A tyrosine on one strand of a BLUF domain protein from Desulfobacterales marks the centre of this binding site, offering both a ring to lean on and a backbone to pair with. This protein is the target of a 94-residue minibinder. Nothing here rests on a binding measurement: every structure and every effect is a prediction.

Target: MSLVRLIYASQLTEACDLKALRQILKVARERNKDLAVTGVLCYDPQYFLQWLEGPMDHVNSLYVDIVKDPRHANATILDYRQVSARSFESWSMAYVAMNEVDAAVLFKYSATRQFNPFEMSADSVVGFITDLAREKDAFFNQSETDIA

Starting binder: MKETKYSKELEELVEELLKKIGEIEPEKLRKLYNFLKKKLAELVDPSDGFIIREPKDPKSMGISAGFLIYFIIDRAKDDEKLKEVAEGVKEILK

Predicted structure:
Amino acid sequence: MSLVRLIYASQLTEACDLKALRQILKVARERNKDLAVTGVLCYDPQYFLQWLEGPMDHVNSLYVDIVKDPRHANATILDYRQVSARSFESWSMAYVAMNEVDAAVLFKYSATRQFNPFEMSADSVVGFITDLAREKDAFFNQSETDIA
Amino acid sequence: MKETKYSKELEELVEELLKKIGEIEPEKLRKLYNFLKKKLAELVDPSDGFIIREPKDPKSMGISAGFLIYFIIDRAKDDEKLKEVAEGVKEILK
Repeated sequence: MSLVRLIYASQLTEACDLKALRQILKVARERNKDLAVTGVLCYDPQYFLQWLEGPMDHVNSLYVDIVKDPRHANATILDYRQVSARSFESWSMAYVAMNEVDAAVLFKYSATRQFNPFEMSADSVVGFITDLAREKDAFFNQSETDIA
Repeated sequence: MKETKYSKELEELVEELLKKIGEIEPEKLRKLYNFLKKKLAELVDPSDGFIIREPKDPKSMGISAGFLIYFIIDRAKDDEKLKEVAEGVKEILK
């Protein structure tokens, strides 16, 4: 089975509130671990943008299930290719909330400062997600700043 | 972790927070976000895949606080931690 990367965007429906997002992440992390799938999920109130990487048959099967999920619509593949290596091998599903992303990072890869993955090229989306994952996550360093 | 008194209380606090987010002082939302980020950091490791970045404004911090509470409920190993978080949330929003 070859190693593939699949990146898709979709439009969230009103069925996807915060409780639904919580459940999506919980289920996805367990399922992805079992299937040797790794990746990143970017959440915005209007859009999902998701990067999946793993064995071709598992990624394909996951994508079929993702398309059927009524919590979003219009799932559209932005990039699908065989890859030589995983980009996010440590994460069964990393989570990024777009309300936490600096508009300057988005503007580097998008024509506007508003997040709309349907208006981004595959190369722009790859660069964007890669940069988000590469920046230092202050989350794990927060305990040092709380000492004061 | 199974539903407990404090997990249920925290879920109710999330609903109240999101409903009233525009009525809460920005400094309280900032304090709440920072408190919850610290508490979640005590419960997770790098393999959990939380790429948490600083929100740009207090309303965004409030929305993220709701997510952080849910993540804390799902990661806490005992009700003692959930009690601590619930009391902190109520104190900050008082």

That tyrosine is the target's Tyr95, and the binder's loop pairs with its backbone through Gly49 and Ile51. The binder's third helix lies across the target's Leu18, Arg22 and Leu25 and also reaches its Asn99 and Glu100. Each mutant changes the binder and is compared with the reference, the best design so far.

Let's talk about leucine 68 to tyrosine. It is predicted to help binding. Leu68, in the third helix, has no lasting contact with the target, whereas the tyrosine hydrogen-bonds to the target's Glu100. A longer side chain ending in a hydroxyl plausibly suits that carboxylate. The binder's Ser47 also gains bonds to the target's Lys33 and Ser92. This mutant becomes the reference.

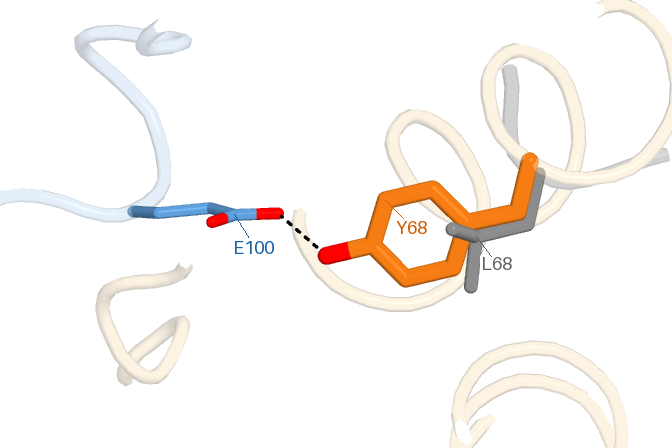
Leucine 68 to tyrosine beside the target's Glu100, with the old side chain gray, the new one orange and target residues blue. In every panel, a dashed line is a polar contact in that particular model; the discussion ignores those that don't recur across predictions.

The computed call for aspartate 48 to tryptophan, tyrosine 68 to histidine and phenylalanine 71 to isoleucine is a large loss. No reliable pose emerges, so only the old contacts can guide us. In the loop, Asp48 engages the target's Arg29, Lys33 and Ser92, a polar patch probably ill suited to tryptophan. Shorter residues at 68 and 71 may fall short of the target's Glu100 and Leu25, respectively. The reference stays.

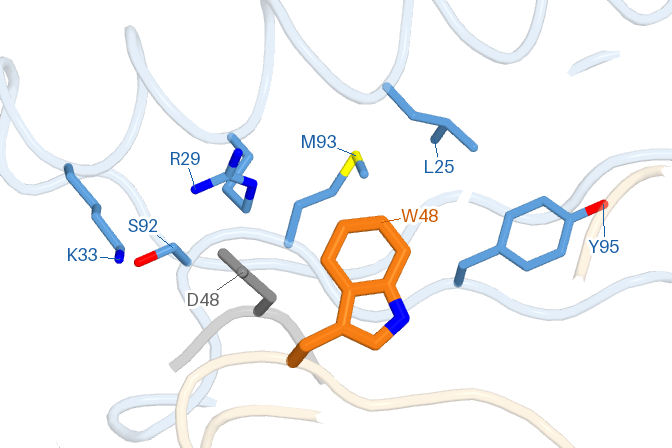
Aspartate 48 to tryptophan near the target's Arg29, Lys33 and Ser92.

Following arginine 53 to leucine, the binder is expected to hold about as tightly as the reference. This loop residue keeps its backbone hydrogen bond to the target's Glu100, and leucine adds contact with the target's Val96, Val101 and Glu135. The charge appears dispensable, but the change is not kept.

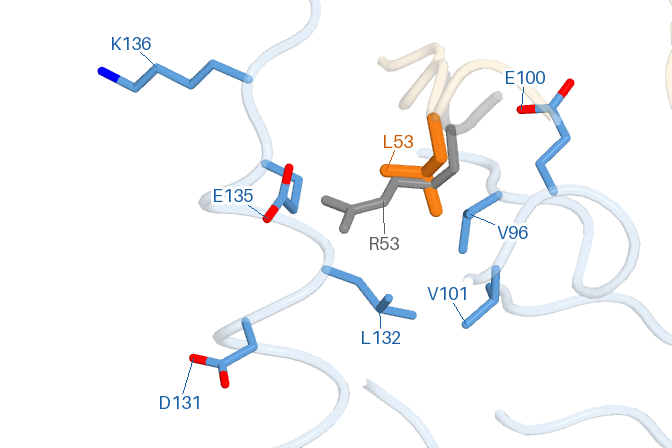
Arginine 53 to leucine among the target's Val96, Glu100, Val101 and Glu135.

Relative to the reference, a mutant with phenylalanine 50 to tyrosine, arginine 53 to valine and aspartate 74 to glutamate is predicted to bind worse. Tyr50 adds a hydrogen bond to the target's Arg29, Val53 stays against its Glu100, and Glu74 forms salt bridges with its Lys26 as well as Arg22. These contacts do not explain the decline, and the mutant is dropped.

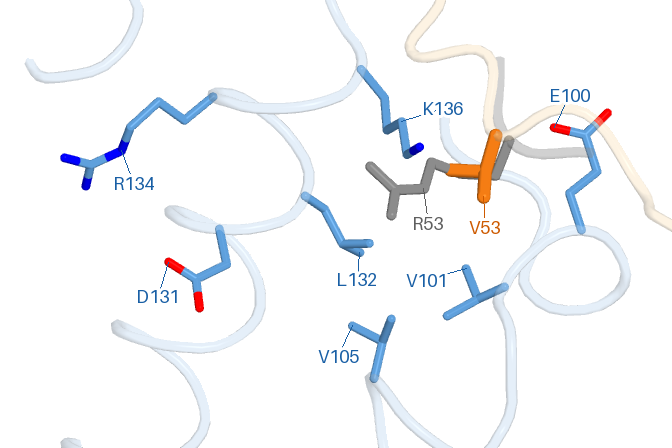
Arginine 53 to valine near the target's Glu100, Val101 and Leu132.

The mutant with leucine 18 to isoleucine, phenylalanine 50 to glutamine, glutamate 54 to leucine and proline 55 to alanine loses predicted affinity. The binder's Ile18 still meets the target's Leu18, and position 54 remains marginal. But Phe50 rests against the target's Arg29, Tyr95 and Phe140, while glutamine only grazes the two rings, and Ala55 loosens contact with the target's Glu100. The loop's backbone pairing with Tyr95 also disappears, perhaps for want of a supporting ring. The reference stands.

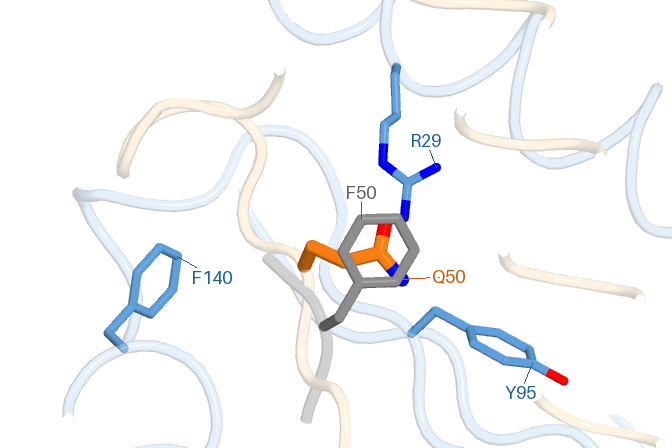
Phenylalanine 50 to glutamine beside the target's Arg29, Tyr95 and Phe140.

Now consider glutamate 54 to asparagine, tyrosine 68 to asparagine and aspartate 74 to tryptophan. Together they hurt predicted binding badly, leaving no trustworthy pose. Glu54 contributes little contact, so the likelier costs are Tyr68's bond to the target's Glu100 and Asp74's salt bridge with its Arg22. None is kept.

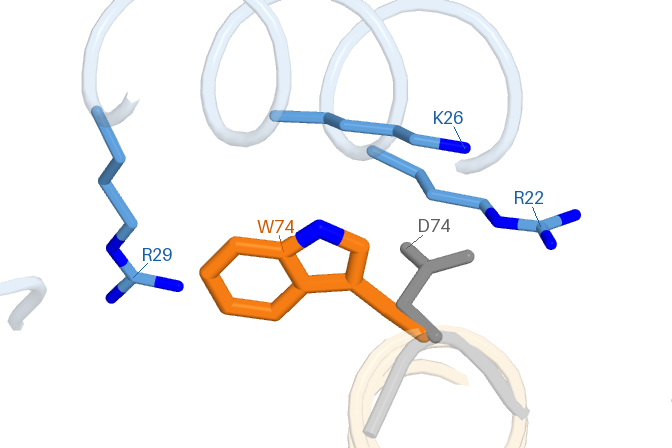
Aspartate 74 to tryptophan, overlaid on the reference's pose, near the target's Arg22, Lys26 and Arg29.

The modelled verdict on lysine 37 to arginine, glycine 49 to proline and tyrosine 70 to valine is a loss. Pro49 preserves the loop's backbone bonds and adds contact with the target's Trp91 and Ala94. However, the smaller Val70 no longer reaches the target's Lys19, and Arg37 and Ala41 in the binder's second helix lose touch with the target's Phe139. Those losses may outweigh the addition, and the reference is unchanged.

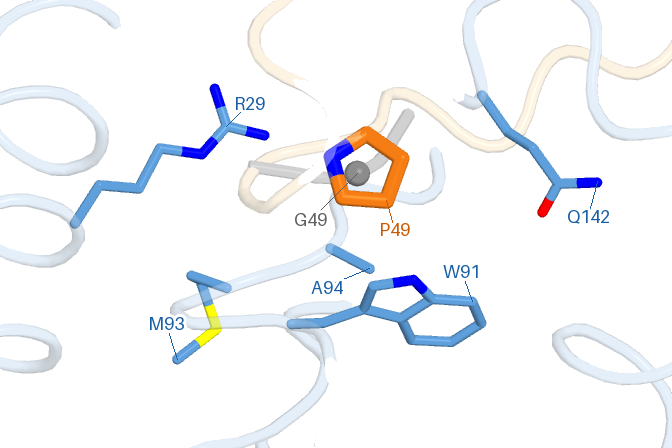
Glycine 49 to proline near the target's Arg29, Trp91 and Ala94.

With glutamate 11 to aspartate, alanine 41 to proline, phenylalanine 50 to asparagine and isoleucine 51 to tyrosine, the binder is expected to hold far less tightly. It finds no dependable pose and is discarded. Ile51 sits among the target's Trp91, Ala94, Val96 and Ala133, where tyrosine may be too bulky. Asn50 removes a ring, proline may disrupt the second helix, and the shorter Asp11 may miss the target's Arg22.

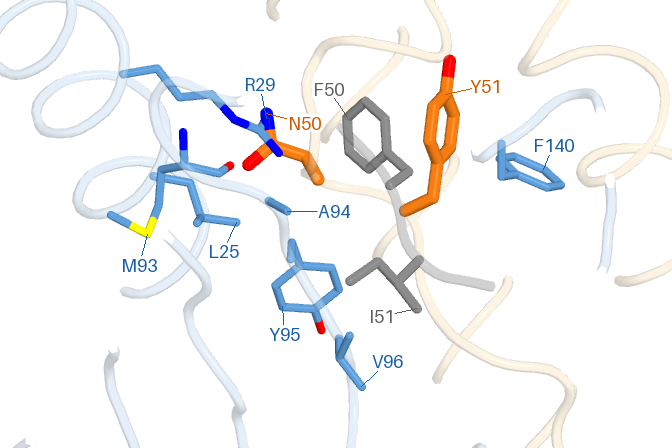
Isoleucine 51 to tyrosine and phenylalanine 50 to asparagine, overlaid on the reference's pose, near the target's Ala94, Tyr95 and Val96.

Against the reference, aspartate 74 to glutamate alone is predicted to bind worse. The longer side chain leaves the target's Arg22 for its Lys26 and Arg29, and the binder's Asp48 loses its salt bridge to the target's Lys33. Glutamate also appears in an earlier losing mutant, where it does reach Arg22, so the right charge seems insufficient without the right length. Aspartate stays.

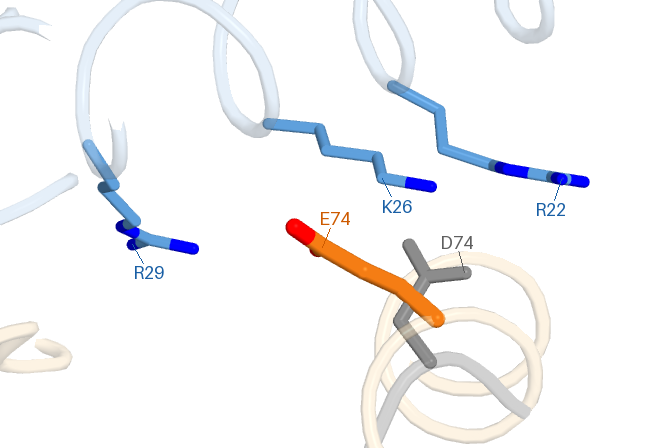
Aspartate 74 to glutamate among the target's Arg22, Lys26 and Arg29.

The mutant combining arginine 53 to leucine, isoleucine 63 to threonine and phenylalanine 67 to methionine gains predicted affinity. Leu53 adds contact with the target's Val101 and Glu135, while Thr63 remains peripheral. Flexible Met67 keeps the target's Leu18 and Leu21, trading its Tyr43 and Tyr95 for Arg22. The binder's Asp48 gains a backbone bond to the target's Ala94. Since Leu53 alone is about neutral, the benefit probably involves the third-helix changes or the combination. All three enter the reference.

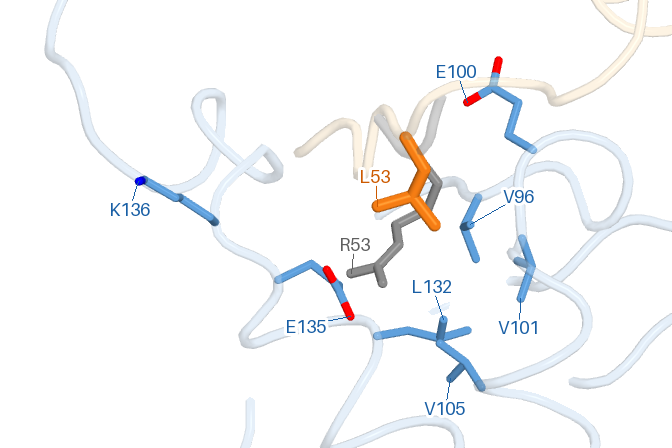
Arginine 53 to leucine beside the target's Glu100, Val101 and Glu135.

Let's look at glutamate 15 to lysine, phenylalanine 50 to methionine, leucine 53 to arginine and lysine 56 to tyrosine. They are computed to hurt binding. Reversing the charge at 15 removes a salt bridge to the target's Lys19, and Tyr56 loses one to its Asp102. Met50 gives up the target's Arg29 and Tyr95. The restored Arg53 bonds to the backbone of the target's Asp131, apparently without making up the difference. The reference holds.

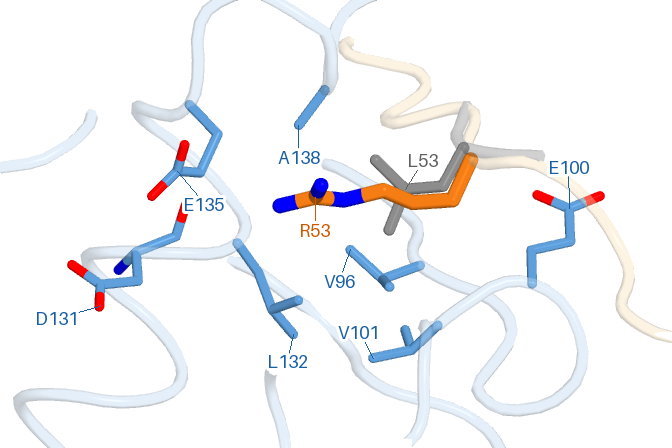
Leucine 53 to arginine near the target's Glu100, Asp131, Leu132 and Glu135.

For aspartate 48 to glycine, serine 60 to valine and tyrosine 68 to phenylalanine, the predicted call is a large loss. No credible pose results, and the mutant is set aside. Glycine removes the side chain lying against the target's Arg29 and may loosen the loop. Valine may crowd the target's Asn99, and phenylalanine lacks the hydroxyl that bonds to its Glu100.

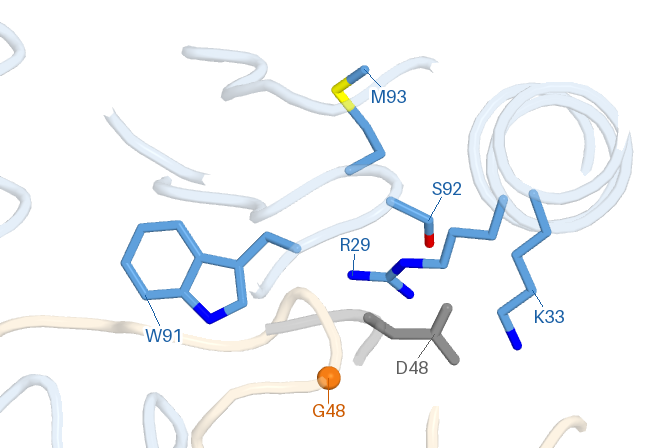
Aspartate 48 to glycine, overlaid on the reference's pose, near the target's Arg29, Lys33 and Ser92.

After glycine 49 to tyrosine, isoleucine 52 to phenylalanine, lysine 56 to leucine and aspartate 74 to tryptophan, the binder is expected to hold much more weakly. Its placement becomes uncertain. New rings may overfill the loop where Gly49 pairs with the target's Tyr95 and Ile52 touches its Phe140. Leu56 and Trp74 also cannot form the old salt bridges to the target's Asp102, Arg22 and Lys26. Nothing carries forward.

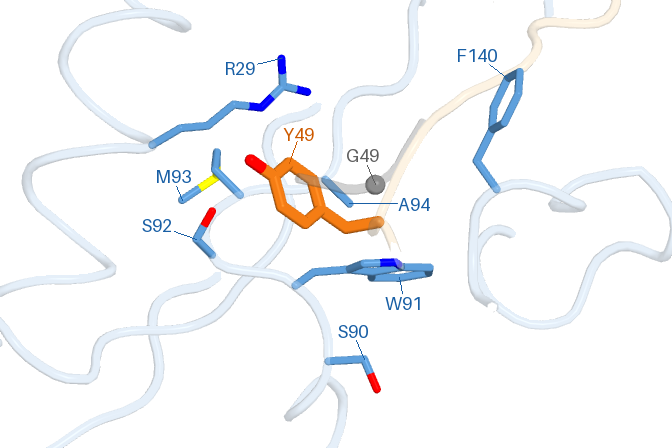
Glycine 49 to tyrosine, overlaid on the reference's pose, near the target's Arg29, Trp91 and Ala94.

Compared with the reference, the mutant with tyrosine 70 to glutamine, aspartate 74 to methionine and arginine 75 to lysine is predicted to bind worse. The binder adopts a different pose, with Gln70 against the target's Tyr63 and Val67, Met74 against its Thr76 and Ile77, and Lys75 making no steady contact. Tyr70 and Asp74 both grip the target's Arg22 in the reference, so losing them may unmoor the helix. The reference remains.

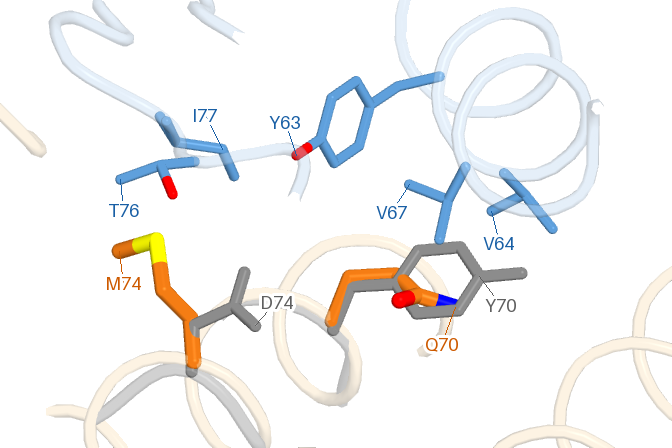
Tyrosine 70 to glutamine and aspartate 74 to methionine, with the old binder overlaid on the mutant's pose, near the target's Tyr63, Val67, Thr76 and Ile77.

The mutant with lysine 37 to arginine, valine 44 to serine, arginine 75 to glutamine and lysine 81 to glutamate gains computed affinity. Gln75 removes a positive charge close to the target's Arg29, a plausible benefit, though it is not tested alone. Arg37 only brushes the target's Phe139, Ser44 gives up contact with its Phe140, and position 81 stays clear of the interface. Elsewhere contacts come and go, with the binder's Ile73 now meeting the target's Arg22. This mutant becomes the reference.

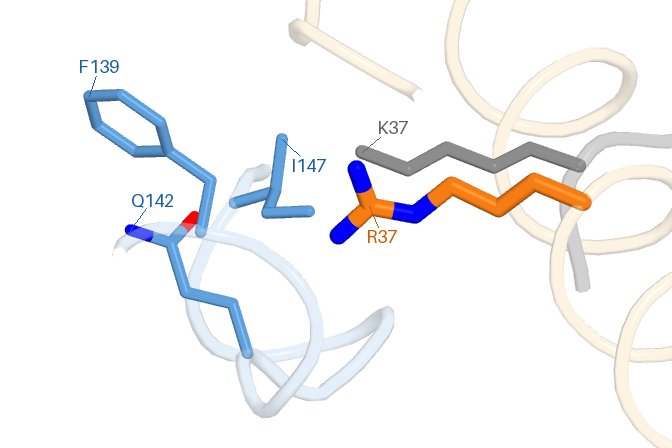
Lysine 37 to arginine near the target's Phe139, Gln142 and Ile147.

Let's turn to tyrosine 68 to arginine, tyrosine 70 to glutamate, phenylalanine 71 to tyrosine and aspartate 74 to tryptophan. They are predicted to hurt binding severely, with no convincing pose. The changes rewrite the third helix's binding face, removing the ring over the target's Leu18 and Lys19 and the salt bridge to its Arg22, and perhaps burying a hydroxyl near its Leu25. Blame cannot be divided, and none is kept.

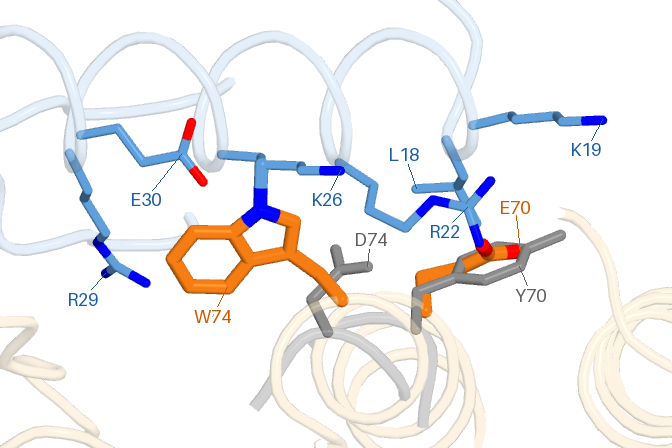
Tyrosine 70 to glutamate and aspartate 74 to tryptophan near the target's Leu18, Lys19, Arg22 and Lys26.

The computed call for asparagine 34 to aspartate, arginine 37 to tyrosine, phenylalanine 50 to tyrosine and proline 58 to leucine is essentially no change. Positions 34 and 58 make no steady target contact, and Tyr37 reaches the target's Ile147. Tyr50 keeps the ring contacts and hydrogen-bonds to the target's Arg29, but the binder's Asp48 loses its salt bridge to that arginine. Gains and losses may cancel, and the reference stays.

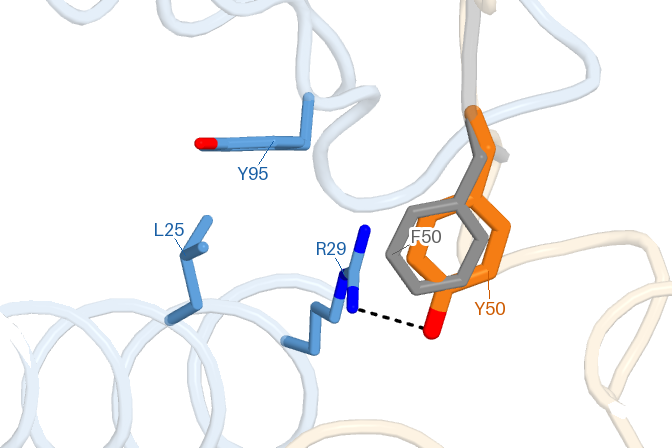
Phenylalanine 50 to tyrosine beside the target's Leu25, Arg29 and Tyr95.

The best design therefore carries Arg37, Ser44, Leu53, Thr63, Met67, Tyr68, Gln75 and Glu81. It is predicted to bind far better than the start, with a confidently modelled interface.

Final binder: MKETKYSKELEELVEELLKKIGEIEPEKLRKLYNFLRKKLAELSDPSDGFIILEPKDPKSMGTSAGMYIYFIIDQAKDDEELKEVAEGVKEILK

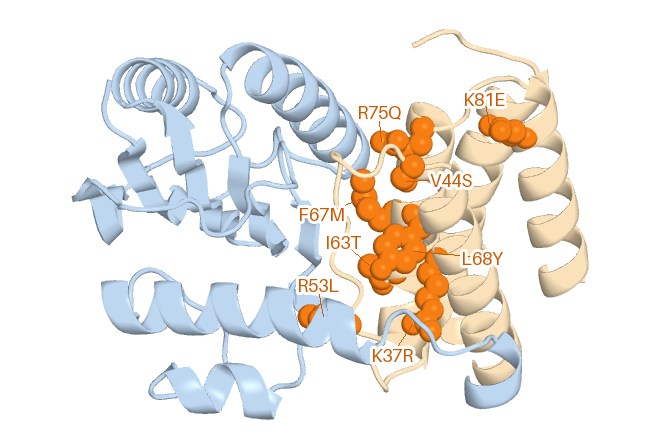
The final complex, with the target pale blue, the binder pale orange and the side chains that differ from the start as orange spheres.

The predictions favor a binder whose loop pairs with the backbone of the target's Tyr95, with glycine at 49, an aromatic ring at 50 and a compact hydrophobic residue at 51. Beside these, they favor aspartate at 48 for the target's Arg29 and Lys33, while 53 accepts leucine or arginine. The third helix does best with tyrosine at 68 for the target's Glu100, methionine at 67 and rings at 70 and 71 over the target's Leu18 and Leu25, and aspartate at 74 for its Arg22. The preferences at 68 and 74 rest on single changes; most others are inferred from combinations.

The predictions also favor keeping the binder's Glu11 and Glu15 opposite the target's basic helix, and a neutral residue at 75. They argue against positive charge facing that helix, bulky rings at 48, 49, 51 or 74, stripping the rings from 50, 68 or 70, and lengthening the acid at 74.